# A minibinder against a PemK/MazF toxin from Carnobacterium

The target was a PemK/MazF family toxin from a type II toxin-antitoxin system of Carnobacterium, possibly one domain of the full protein.

Target sequence: MSPKQDDILFVNLNPTKGYEQSGFRPVVVVSNDVYNSFSSIRIIAPITNTNREFPLNVKLSDSLETTGTVICQHLRAIDTEQREAVFKEELPVETLEKILAIVPNLF

Starting design, an 85-residue minibinder: SREERIAAAWRSFRRDLAEEGVELEELLNPDSPAAKDFNRYLKREAARDPSIFILLASGREITVEFIENLKQLALAAIREARARQ

Folding the sequences together gives this model.
Amino acid sequence: MSPKQDDILFVNLNPTKGYEQSGFRPVVVVSNDVYNSFSSIRIIAPITNTNREFPLNVKLSDSLETTGTVICQHLRAIDTEQREAVFKEELPVETLEKILAIVPNLF
Amino acid sequence: SREERIAAAWRSFRRDLAEEGVELEELLNPDSPAAKDFNRYLKREAARDPSIFILLASGREITVEFIENLKQLALAAIREARARQ
């Protein structure tokens, strides 16, 4: 699988308690697709249902199967092949645009 | 023109890789040593330098600056791997 920008994946982010499947979480790929063609490393933002108000989070549309909020402050570089990534669905373009507009303001 | 500047940036990318003994197509092949060196470098450097997230999480329109920065990351990875030998 070659994940593309705006894909929502289910990935193993780490066995924090020694059980690998307990670490699977939804993420969105935010890295540019030209870059994605050169690397298996994806820049992702995690999605959480923990409902704290964070000013730079982007809520997912109710029309999606995946629920929650994209945490734009917690970008990570991961190898999606090593993390056993599974494609779930595509993020609407409007939501991706909100995420990408926030990223330059994080640093 | 913008299109000409972008094409020139890609030619420079290919040329500078070739000077290091790496074809652009090798980076596109995940089994190649160059691609593996690039992946290792990116994973380490993204953890150290958050500005890499800004570079890589960009919109679909590609700029000359994006191509130049991607080239510098690839060259740095190749040169680091060579220095280890």

The site included a helical stretch of the target bearing V34, Y35 and F38, the flanking loop residues N32, S39 and S40, strand residues such as I43, and a C-terminal patch around V103 and F107. Nothing was measured at the bench: every structure and effect described here came from computational prediction.

A script chose the swaps, and each mutant was built on and compared with the incumbent, the best design up to that point. Swaps always refer to the binder. Both chains have an F38, so the chain labels matter.

## Helix 4, its loop and their neighbours

The first mutant combined F53L, I54E and F66Q and scored level with the starting design. On binder helix 4, L53 kept the phenylalanine's contacts with target I43, L75 and F107 but lost R76, while E54 still lay against P104 and F107 and added V103. On helix 5, Q66 held on to target Y35 but left N32 and V34. Gains and losses may have cancelled, and the starting design remained the incumbent.

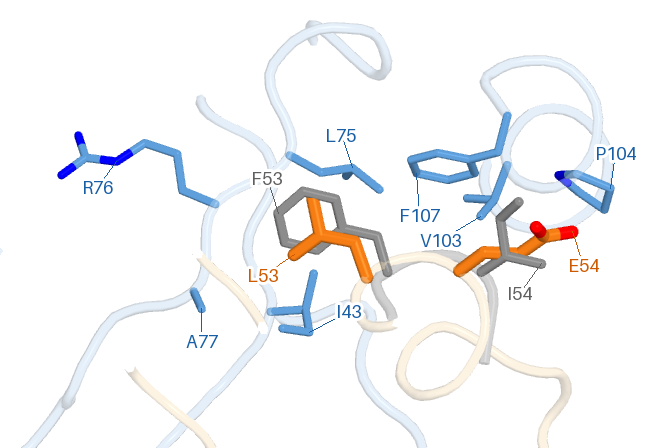
F53L and I54E near target I43, L75, V103 and F107, with old side chains in gray, new ones in orange and target residues in blue. Each close-up shows one of several predicted models, with close polar atoms joined by dashes; the text follows the consensus of the predictions, so the two can differ.

W10L with A57K scored far below the incumbent. The model could not place this mutant with confidence. Binder W10, on helix 1, had covered target V34 and F38, and A57, in the loop after helix 4, had rested on V30 and V103. Shrinking the ring or pushing a long, charged lysine among valines could each have been responsible.

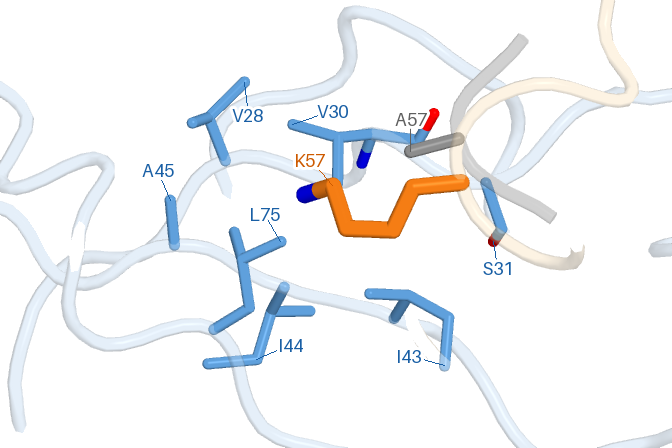
A57K laid onto the incumbent's pose, near target V30, I43 and L75.

With A57G and I62A, predicted affinity fell. Binder G57 made a backbone hydrogen bond to target N32, but L56 lost its own, and glycine had no methyl group to offer V30 and V103. In the same loop, A62 only grazed target V34, where isoleucine had packed. Both swaps removed nonpolar surface, a likely cause of the decline.

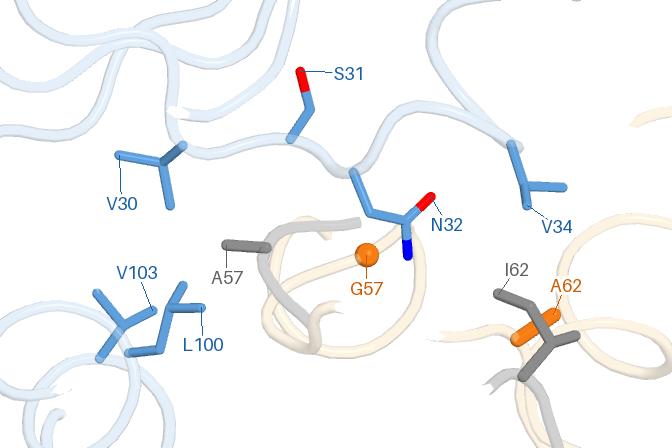
A57G and I62A beside target V30, N32, V34 and V103.

The trio L28P, F53R and F66Q was predicted to be strongly deleterious. No reliable complex emerged, leaving only the old contacts to reason from. Proline could have distorted binder helix 2, where L28 met target S37 and F38. Arginine brought a positive charge to a largely nonpolar patch beside target R76, and glutamine replaced the ring covering V34 and Y35. The effects could not be separated.

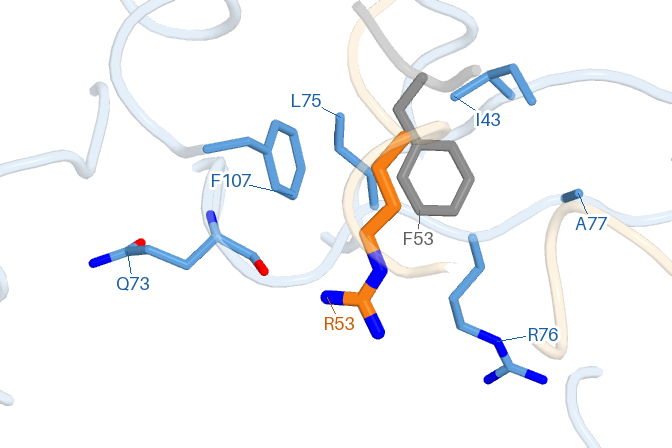
F53R laid onto the incumbent's pose, among target I43, L75, R76 and F107.

Predicted affinity dropped sharply with N39I, P50V and G59L. The binder's position on the target became uncertain. On helix 3, binder N39 had hydrogen-bonded to target S39 and S40, which an isoleucine side chain cannot do. Binder P50 had rested on target F107, and the backbone of loop residue G59 had bonded to N32. Losing the serine bonds was one plausible cause among several.

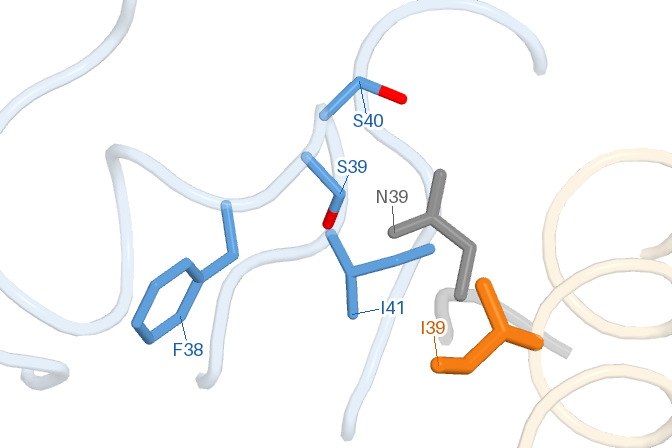
N39I next to target S39, S40 and I41.

A mutant carrying P50L, A57L and F66M also scored far below the incumbent. It gave no trustworthy pose, although all the new side chains were hydrophobic. Shape may have mattered: leucine needed more room than alanine against target V30 and V103, and flexible methionine lacked the flat ring that had met Y35. The proline against target F107 was gone too.

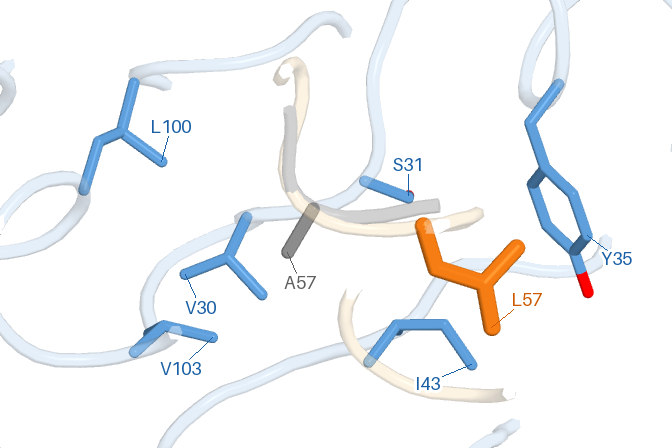
A57L near target V30, I43 and V103.

## Contacts with target F38, I41 and F107

L27H, on its own, scored above the incumbent and took its place. On binder helix 2, histidine packed against target F38 just as leucine had. An imidazole ring can pair favorably with a phenyl ring, but the unchanged contacts did not explain the gain.

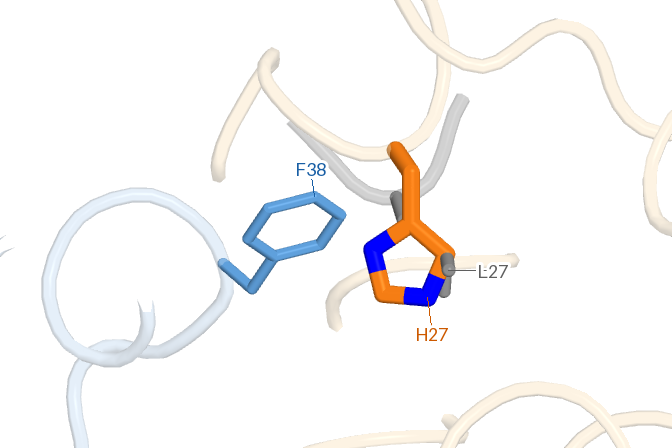
L27H beside target F38.

F13A together with K43F was predicted to be highly deleterious. The model found no convincing way to dock it. In the incumbent, binder F13 on helix 1 touched target F38, while binder K43 on helix 3 lay along target I41 and hydrogen-bonded to Q82. Alanine presumably left a gap, and phenylalanine could not supply the lysine's hydrogen bond. Either loss might have sufficed.

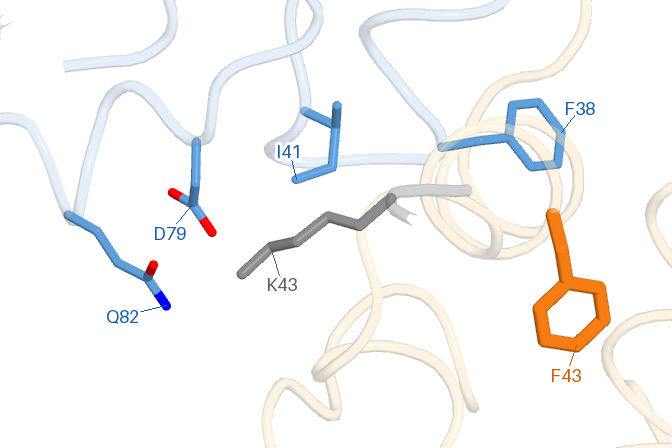
K43F laid onto the incumbent's pose, near target I41, D79 and Q82.

For P50L alone, predicted affinity fell steeply. This single swap was enough to leave the complex poorly defined. Binder P50 sat at the start of helix 4 against target F107. Proline suits the first turn of a helix and packs well on aromatic rings, so it may have both shaped the binder and made the contact. That reading also fitted the earlier mutants with valine or leucine here.

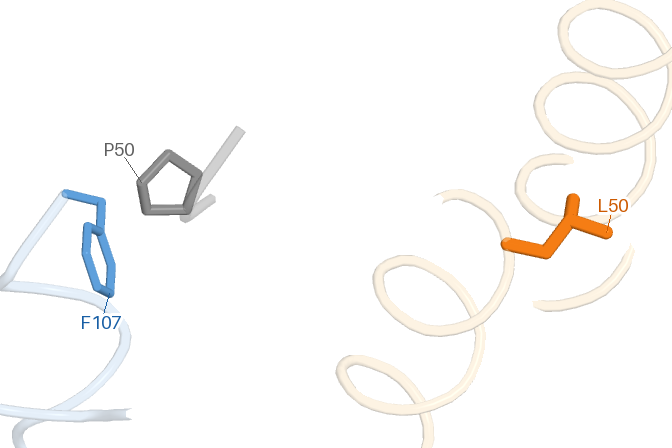
P50L laid onto the incumbent's pose, next to target F107.

## Helix 4 and the approach to target N32

The combination of H27M, L56F and G59T was predicted to be beneficial, and it became the incumbent. Binder M27 stayed on target F38. At the end of helix 4, F56 kept the backbone hydrogen bond to target N32 and the packing on Y35, while target I43 now met binder A57 instead. Binder T59 made backbone hydrogen bonds with target Q5 as well as N32. A better-anchored loop or an aromatic pairing with Y35 could have contributed, but this mutant could not distinguish them.

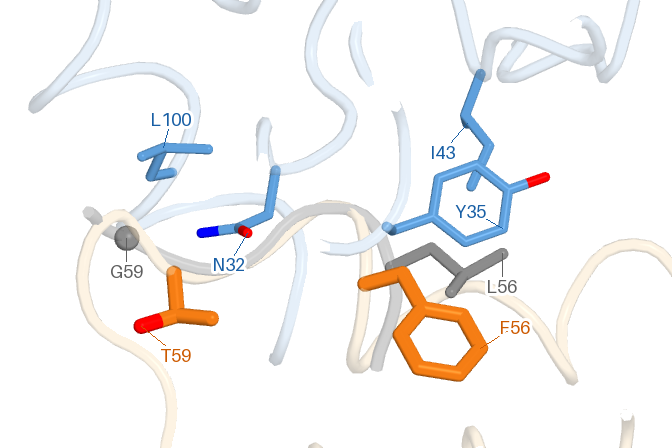
L56F and G59T near target N32, Y35, I43 and L100.

Predicted affinity rose with F53L and I54T, and both swaps were carried forward. Binder F53 had by then been lying on target Y35 and I43. Leucine kept I43 and reached L75, R76 and A77, suggesting a better fit against the strand. Binder T54 preserved isoleucine's contacts with target V103 and F107, as a similarly branched side chain might. F53L had also appeared in the neutral first mutant, so its benefit, if any, may have depended on its companions.

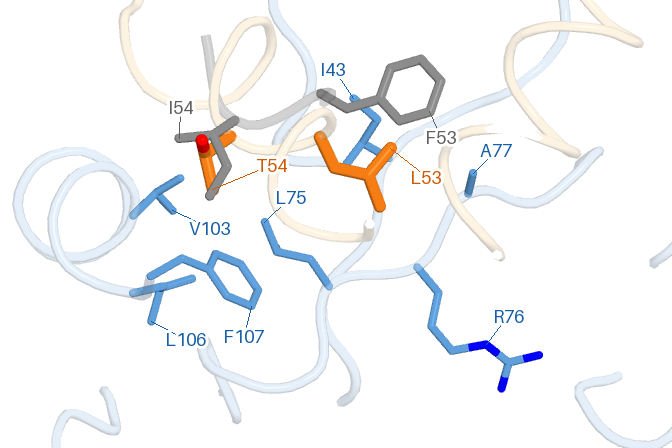
F53L and I54T among target I43, L75, R76, A77, V103 and F107.

Pairing T59G with F66Q gave a mutant that scored far below the incumbent. Binder G59 lost the backbone bonds to target Q5 and N32, and neighbouring R60 lost its own to N32. Binder Q66 touched N32 but no longer covered target V34 or Y35. The loop anchoring and the hydrophobic packing thus appeared to weaken together.

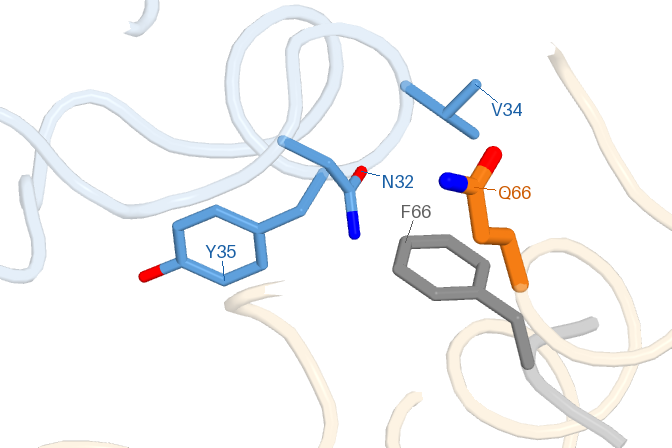
F66Q beside target N32, V34 and Y35.

T59G by itself was predicted to be deleterious, though less so than the pair. The glycine backbone still bonded to target N32, and the bond to Q5 shifted to binder S58. However, binder R60 let go of target N32, S58 left P104, and A57 left I43. Threonine, which restricts the backbone more than glycine, probably held the loop in a useful shape. The earlier G59L mutant had carried other swaps, so it neither confirmed nor refuted this.

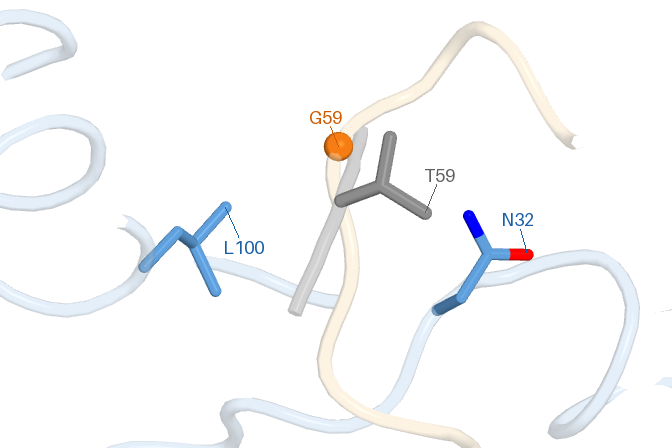
T59G near target N32 and L100.

## The target helix bearing V34, Y35 and F38

L24T and L28F together brought a large fall in predicted affinity. Both lay on binder helix 2. The shorter, more polar T24 made no lasting contact with the target, whereas leucine had packed on target F38. Binder F28 retained target S37 and F38, but W10 lost its contact with that ring. The nonpolar cradle around target F38 seemed to have opened, through a gap at one position, crowding at the other, or both.

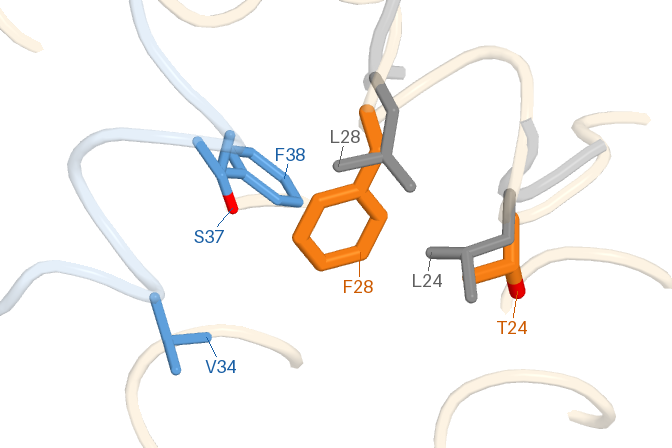
L24T and L28F around target V34, S37 and F38.

The mutant with W10F, F38L and F66Q scored well below the incumbent, by a large margin. Binder F10 reached target F38 but not V34. On helix 3, binder L38 lost the phenylalanine's contacts with target Y35 and S39 and only brushed target F38. Binder Q66 hydrogen-bonded to target N32 but abandoned V34 and Y35. Each swap reduced aromatic coverage of the same helix, which probably accounted for the drop.

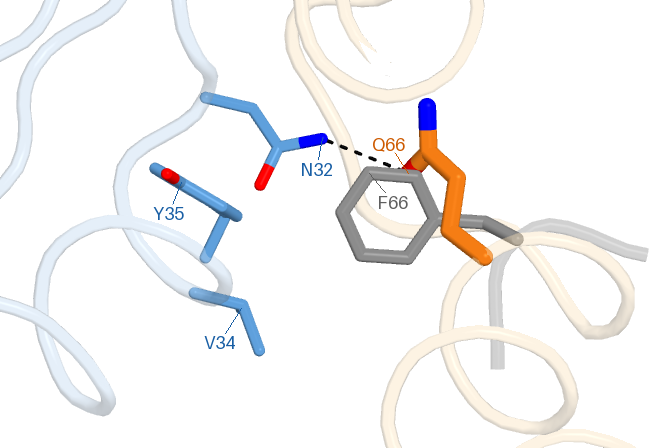
F66Q near target N32, V34 and Y35.

Taken alone, F66Q was predicted to be strongly deleterious. Glutamine again traded packing on target V34 and Y35 for a hydrogen bond to N32, and binder T59 and R60 lost their backbone bonds to that asparagine. A polar side chain was apparently a poor substitute for the ring here. The first mutant had tolerated this swap while keeping a contact with Y35, so the cost seemed to depend on the surrounding residues.

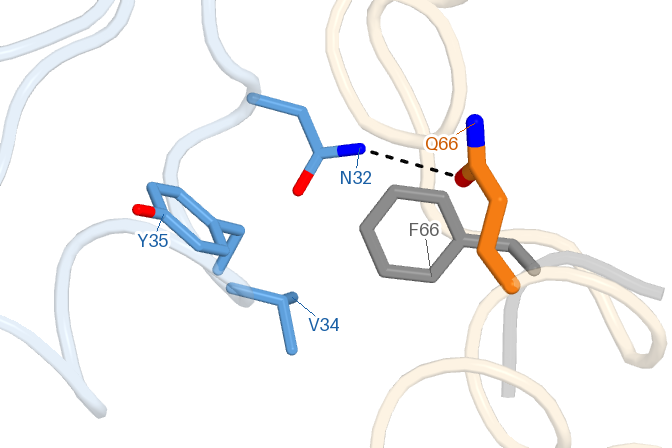
The single swap F66Q, with target N32, V34 and Y35.

Predicted affinity fell a long way with F38L, A57V and F66Q. Binder V57 kept target V30 and I43 and added V103, but T59 lost its backbone bonds to Q5 and N32, perhaps because the larger side chain displaced the loop. Binder L38 and Q66 scarcely reached the target. Since F66Q had caused a large drop unaided, the effect of valine remained unresolved.

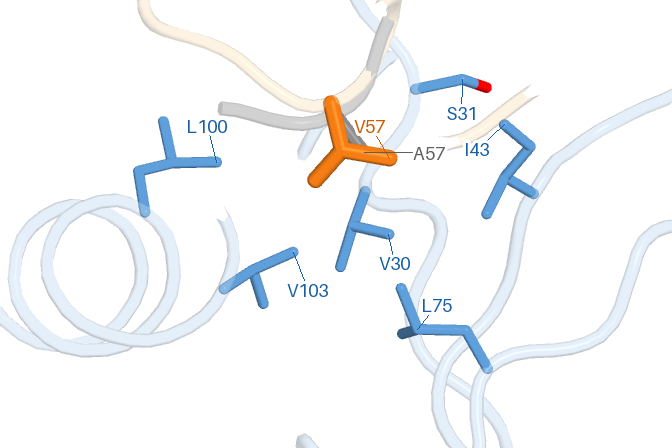
A57V among target V30, I43, L75 and V103.

## What this target wants from a binder

The best design overall was the incumbent established by F53L and I54T. It also carried L27M, L56F and G59T relative to the starting design, scored far above it, and had a confidently modelled interface.

Final design: SREERIAAAWRSFRRDLAEEGVELEEMLNPDSPAAKDFNRYLKREAARDPSILTLFASTREITVEFIENLKQLALAAIREARARQ

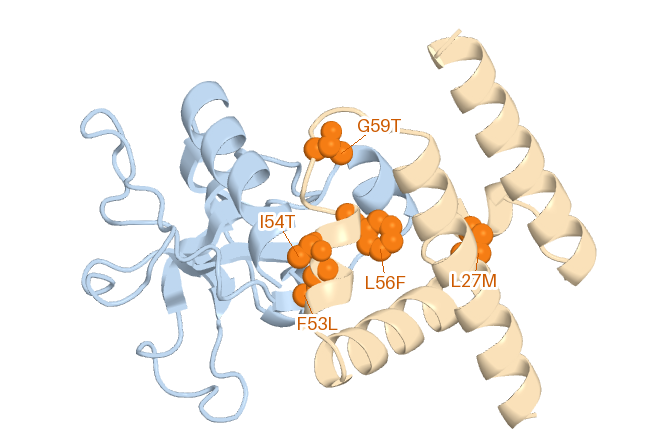
The final complex, with the target in pale blue, the binder in pale orange and the side chains that differ from the start as orange spheres.

The predictions favored broad hydrophobic coverage of target V34, Y35 and F38. Binder F66 had the most direct support, joined by the rings of W10, F13, F38 and F56 and by L24, L28, I62 and L70. Binder position 27 accepted leucine, histidine or methionine.

At target F107, they favored proline at binder position 50. Nearby, leucine at 53 suited the target strand, and threonine at 54 worked alongside it. Alanine at 57 was the safest choice, although its replacements were only tested with other swaps.

Polar groups were favored where they had partners. Binder N39 bonded to target S39 and S40, the backbone at F56, T59 and R60 gripped target N32, and R60 formed a salt bridge with target E97. Threonine was preferred to glycine at binder position 59.

In the final background, the predictions argued against glutamine at binder position 66, and they had earlier argued against leucine at 50. With less certainty, they also disfavored thinning the cover over target F38, placing bulk or charge at binder position 57, and replacing binder N39 or K43 with side chains unable to hydrogen-bond.